Scientist: The target is a DUF3572 domain-containing protein from Sphingomonadaceae, and the binder is a nanobody, numbered sequentially along its chain.

Target: MRPSVTNNDPSELALRALVWTLAEPERALRLLDVTGLTPSDLRARASDPAVLSATLAFLLAHEPDLIACADGLDVRPEDLARAHAALDGPTDTGDYA

Starting binder: EVQLVESGGGLVQAGGSLRLSCAASGSISTILVIGWYRQAPGKQRVVVASIINEGDTLYSNSVKGRFTISRDNAKNTVYLQMNSLKPEDTAVYYCWLIDLGFKEYWGQGTQVTVSS

How does it sit?

Colleague: Mostly against helices. CDR1 meets target V19, L42 and R43, CDR2 lies over target L15, R16, V19, A46 and S47, and CDR3 covers a largely hydrophobic patch including target L22, P25, L32 and P39. Framework K64 forms a salt bridge with target E12. All structures and binding effects here come from computation, not measurement.

Scientist: Binder E104, in CDR3, rests against target P25. If E104N were the only change, would predicted binding remain the same?

Colleague: No, it would increase greatly, making this the running best. N104 hydrogen-bonds to the backbone of target A23. The binder's S29 backbone gains a bond to target R43, while its T30 leaves R43 and its W96 leaves A23. A short, neutral amide may suit this spot better than a carboxylate.

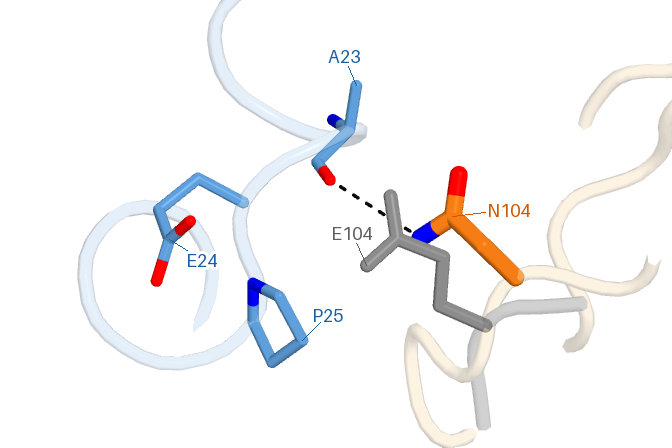
E104N beside target A23, E24 and P25, with the old side chain gray, the new one orange and target residues blue. Dashes in these pictures mark polar contacts in a single prediction; only those that persist from model to model count as bonds in the text.

Scientist: In CDR2, L58 packs against target L15 and R16. Weaker or stronger: the binder with L58I?

Colleague: Neither, by prediction, so L58 stays. Isoleucine keeps those contacts and adds target V19, to no evident benefit.

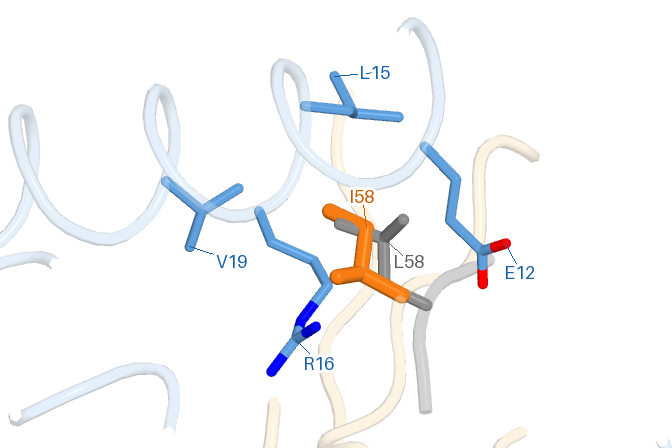
L58I with target E12, L15, R16 and V19.

Scientist: CDR2's D56 touches target L15 and hydrogen-bonds to S47. Should D56E with L58R go into the affinity-maturation round?

Colleague: No; the pair seems to undermine predicted binding severely. No reliable pose emerges. Arginine might be repelled by target R16, but the mutations' effects can't be separated.

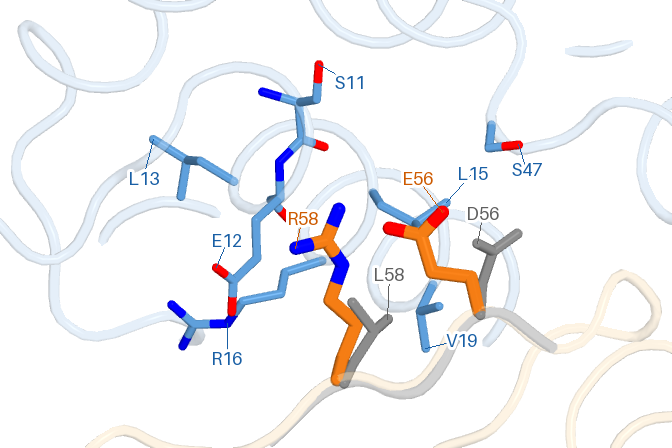
L58R and D56E, laid onto the earlier design's pose, near target E12, L15, R16 and S47.

Scientist: CDR3's I98 lies against target L22 and A23. Describe the change in predicted affinity from I98L together with L58D, at the L15 and R16 contact.

Colleague: It falls sharply, and the binder's placement becomes uncertain. A charge against target L15 may be costly, though the reshaped side chain at 98 could also matter.

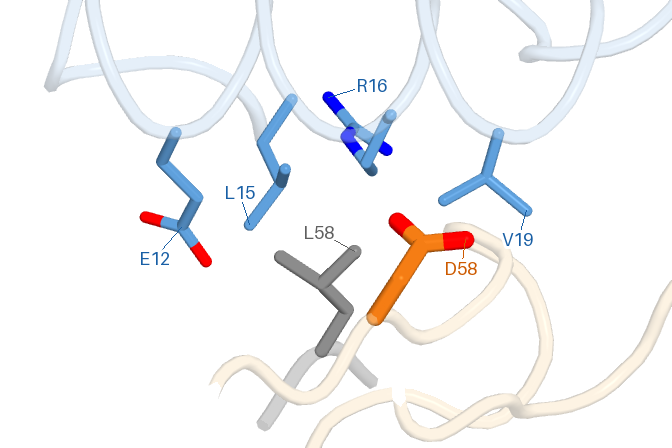
L58D with target E12, L15, R16 and V19.

Scientist: The binder's L32, in CDR1, nestles against target L22, L42 and R43. Would L32D tighten or loosen the modelled grip?

Colleague: Loosen it greatly. D32 forms a salt bridge with target R43 but gives up both leucines. Binder S29 loses its bond to R43, and I52 loses target L18 and A46, although W96 regains A23. The charge pair apparently can't replace the hydrophobic packing.

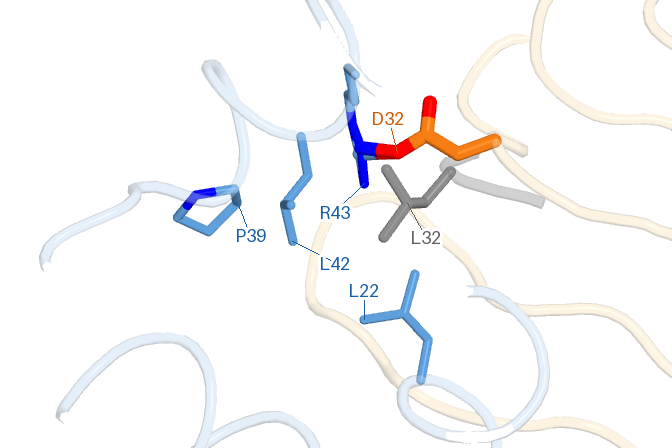
L32D with target L22, P39, L42 and R43.

Scientist: In CDR2, N53 touches target R43, D56 meets L15 and S47, and L58 meets L15 and R16. With N53K, D56M and L58F, would predicted binding match the running best?

Colleague: No, it would decrease steeply, with no dependable pose. Lysine near target R43 or the added bulk might be responsible; none is tested alone.

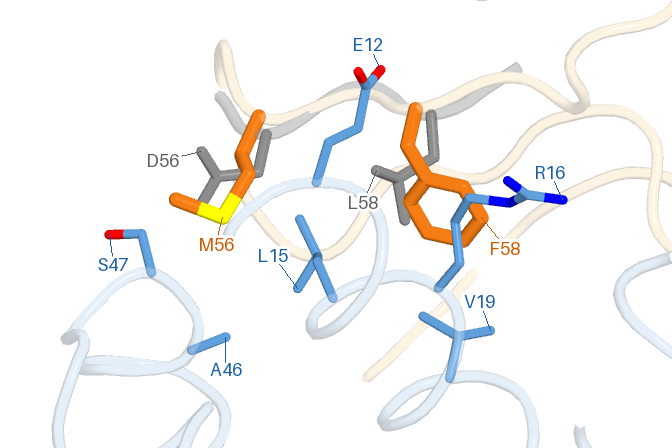
L58F and D56M near target L15, R16, V19, A46 and S47.

Scientist: Binder N104 bonds to target A23's backbone, and D56 still meets L15 and S47. Weaker or stronger with D56G and N104S?

Colleague: Weaker, in the prediction. Serine keeps the backbone bond and binder W96 regains target A23, but G56 only grazes L15 and lacks the S47 bond. That may explain the drop, though serine isn't cleared.

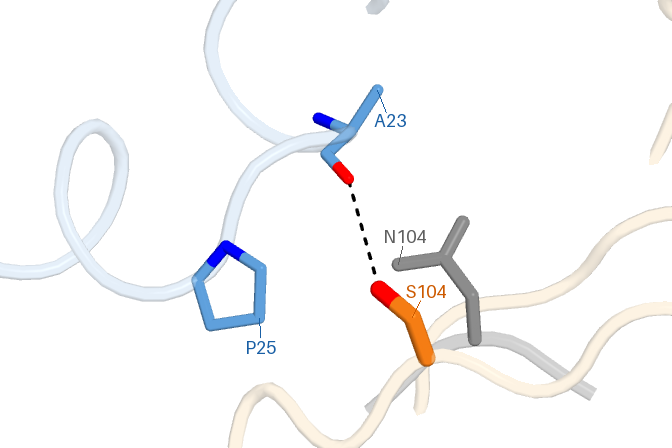
N104S beside target A23 and P25.

Scientist: Back to the binder's L32, against target L22, L42 and R43. Does L32R belong in the maturation round?

Colleague: No; predicted binding suffers badly, and no convincing pose remains. With either charge faring poorly, this position probably needs a hydrophobic side chain.

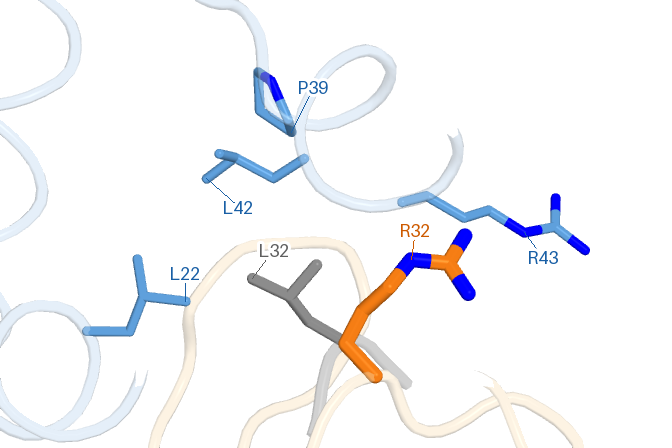
L32R with target L22, P39, L42 and R43.

Scientist: Binder S29 bonds to target R43 through its backbone, binder L32 sits beside R43, and CDR3's F102 covers target L22, A28, L29, L32, P39 and L42. How does predicted affinity change with S29G, L32N and F102M?

Colleague: It falls heavily, and the pose is unresolved. Losing leucine at 32 fits the earlier pattern, but the other mutations may contribute.

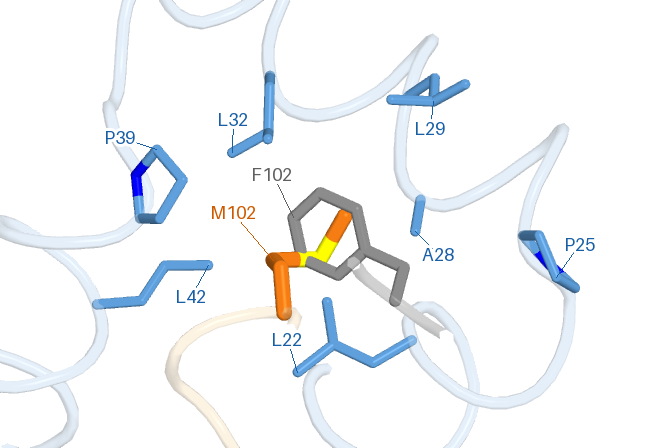
F102M among target L22, A28, L29, L32, P39 and L42.

Scientist: Binder N53 leans on target R43. Would N53G tighten or loosen the modelled grip?

Colleague: Tighten it, giving a new running best. G53 scarcely reaches R43, so added contact isn't the explanation. Glycine may relieve crowding or let CDR2 bend more comfortably.

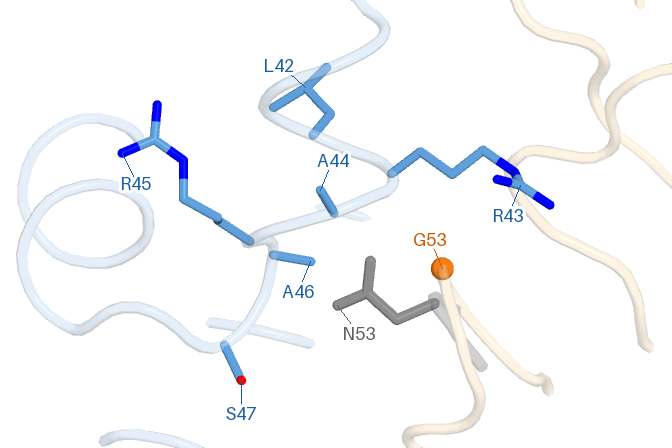
N53G beside target L42, R43, A46 and S47.

Scientist: In that design, binder S29 has no stable target contact, and D56 just packs against target L15. Would predicted binding stay the same with S29A and D56N?

Colleague: No, it would increase, and both are carried forward. A29's backbone bonds to target R43, while N56 brushes L15, A46 and S47. The restored bond or the removed charge could be helping.

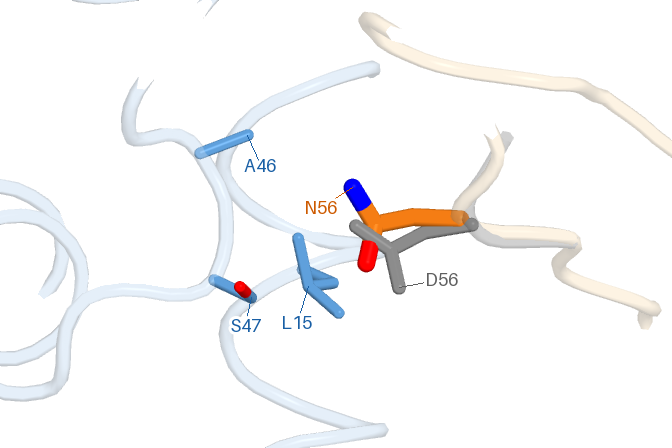
D56N near target L15, A46 and S47.

Scientist: Binder I98 contacts target L22 and A23. Weaker or stronger with I98V?

Colleague: Weaker, as modelled. Valine, a carbon smaller, loses A23 and hardly reaches L22, suggesting that isoleucine's extra reach matters.

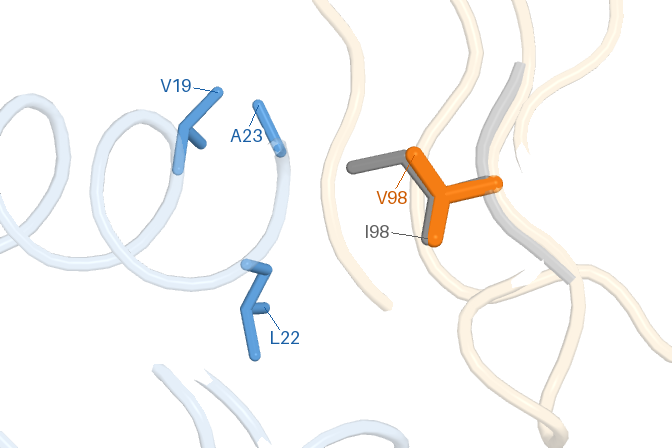
I98V with target V19, L22 and A23.

Scientist: CDR2's E54 forms a salt bridge with target R43, and L58 lies on L15 and R16. Should E54L and L58V go into maturation?

Colleague: Optional; predicted binding seems unaffected, and the running best stands. L54 packs against R43 and V58 keeps leucine's partners. Packing may substitute for the salt bridge, or the mutations may offset each other.

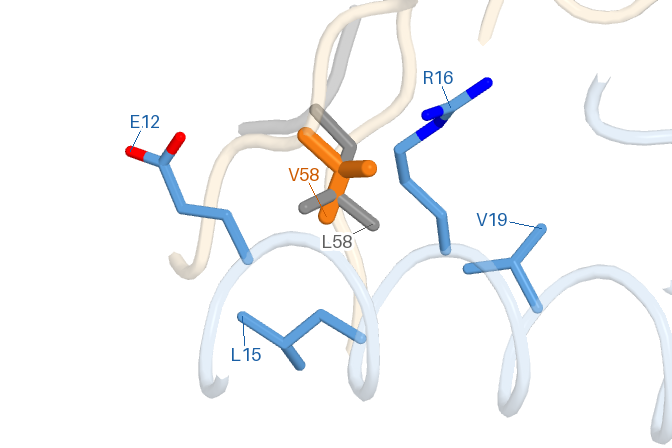
L58V with target E12, L15, R16 and V19.

Scientist: CDR1's I31 bonds to target R43 through its backbone, CDR2's T57 has no lasting contact, and F102 spans the patch from target L22 to L42. Describe the change in predicted affinity from I31V, T57K and F102I.

Colleague: It rises, and all three join the running best. V31 keeps the backbone bond, binder T30 adds its own to R43, and K57 still has no steady partner. I102 covers less, just target P25, L32 and P39. CDR1 may be better seated, but no single mutation can take credit.

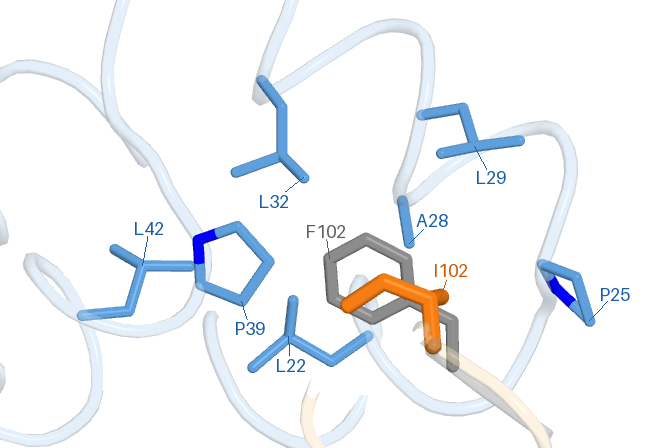
F102I among target L22, P25, L32, P39 and L42.

Scientist: CDR2's Y59 bonds through its backbone to target R16, and I98 packs on L22 and A23. Would Y59F with I98D tighten or loosen the predicted grip?

Colleague: Loosen it greatly. F59 only skims target E12 and R16. D98 touches L22 and bonds to A23's backbone, and binder W96 picks up A23, but binder A29, V31 and E54 lose their polar links to R43. A charge on the hydrophobic patch is the likelier cause, though it isn't isolated.

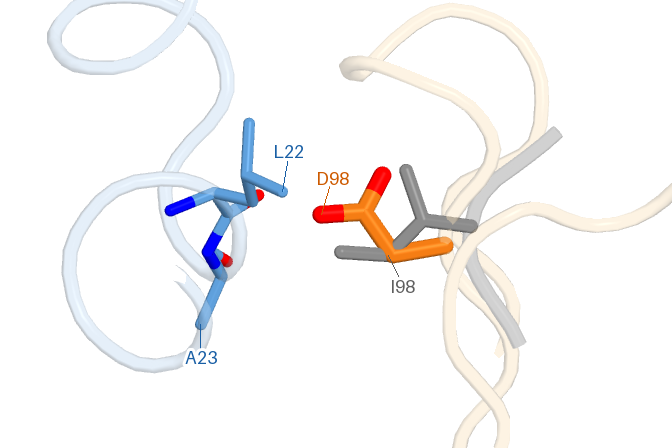
I98D beside target L22 and A23.

Scientist: Binder E54 both packs and pairs its charge with target R43. If E54I were the only difference from the running best, would predicted binding remain the same?

Colleague: Yes, about the same, so E54 stays. Isoleucine makes only glancing contact with R43, which suggests the salt bridge is dispensable.

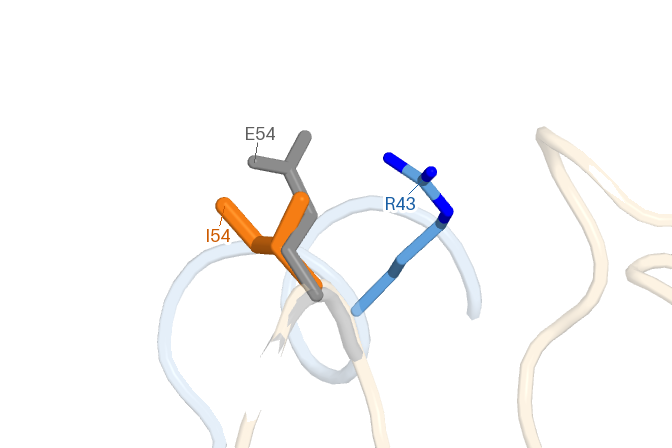
E54I beside target R43.

Scientist: Binder A29's backbone bonds to target R43, and CDR2's I52 sits against L18, V19 and A46. Weaker or stronger with A29W and I52W?

Colleague: Much weaker, by prediction. W52 adds target L15 and L22, and binder N104 gains contacts with L22 and A23. But W29 makes no steady contact, binder T30 and E54 lose their bonds to R43, and binder L32 leaves L22. Either large ring may unseat the neighboring loops.

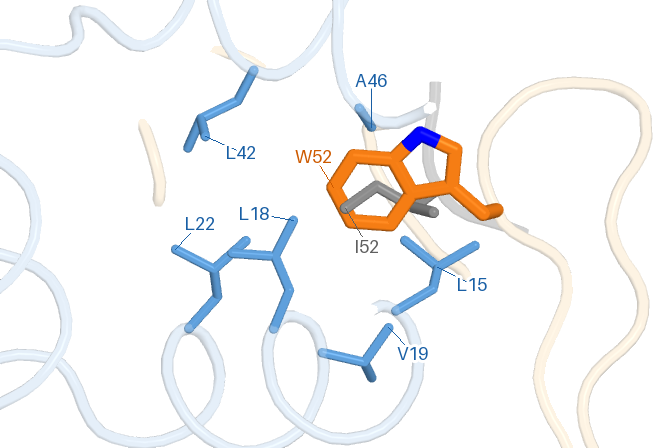
I52W among target L15, L18, V19, L22 and A46.

Scientist: Binder Y59 has that backbone bond to target R16. Should Y59N go into maturation?

Colleague: Optional; predicted binding holds steady, and Y59 stays. N59 only brushes R16, so neither the ring nor that bond looks essential.

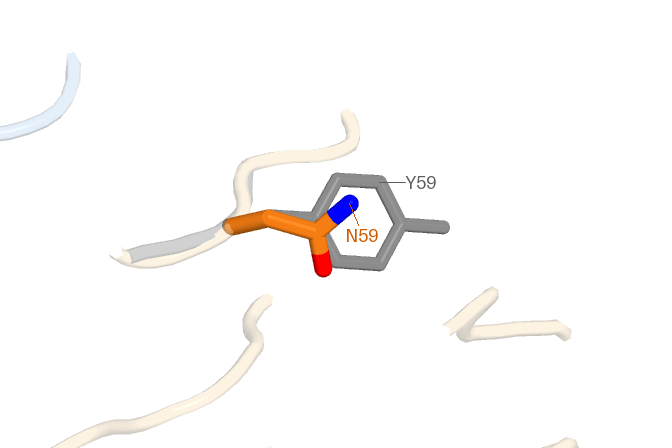
Y59N, with no target residue close enough to be drawn.

Scientist: Which design is best overall?

Colleague: The one carrying S29A, I31V, N53G, D56N, T57K, F102I and E104N. It is predicted to bind far better than the start, with a confidently modelled interface.

Final binder: EVQLVESGGGLVQAGGSLRLSCAASGSIATVLVIGWYRQAPGKQRVVVASIIGEGNKLYSNSVKGRFTISRDNAKNTVYLQMNSLKPEDTAVYYCWLIDLGIKNYWGQGTQVTVSS

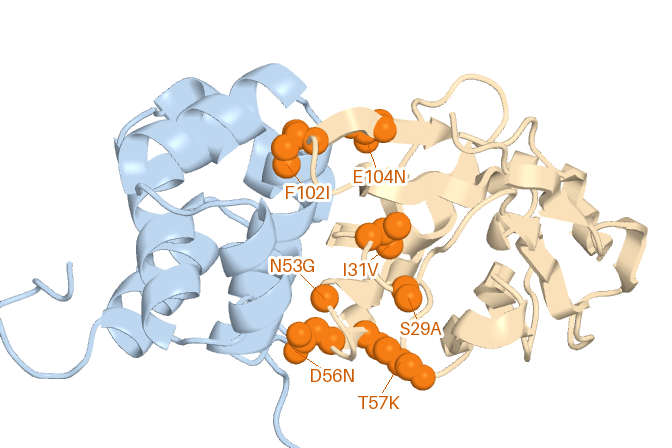
The final complex, with the target pale blue, the binder pale orange and side chains that differ from the start as orange spheres.

Scientist: So what does this target want from a binder?

Colleague: The predictions favor a hydrophobic core: binder L32 against target L22 and L42, I98 against L22 and A23, and I52 against L18 and V19. Binder V33, W96, L100 and I102 extend that surface. Alongside it, the CDR1 backbone at 29 to 31 holds target R43, and K64 pairs with target E12.

They also favor glycine at binder position 53 and asparagine over glutamate at 104, although N104's bond to target A23 isn't a steady feature of the final model. Positions 54 and 59 look tolerant, and 58 accepts leucine, isoleucine or, alongside E54L, valine.

They argue against charge at binder position 32 and a shorter side chain at 98. Less certainly, since these came in combinations, they disfavor charge at 58 or 98 and tryptophan at 29 or 52. A new salt bridge or a wider contact is no predicted gain when it costs the core packing or CDR1's hold on target R43.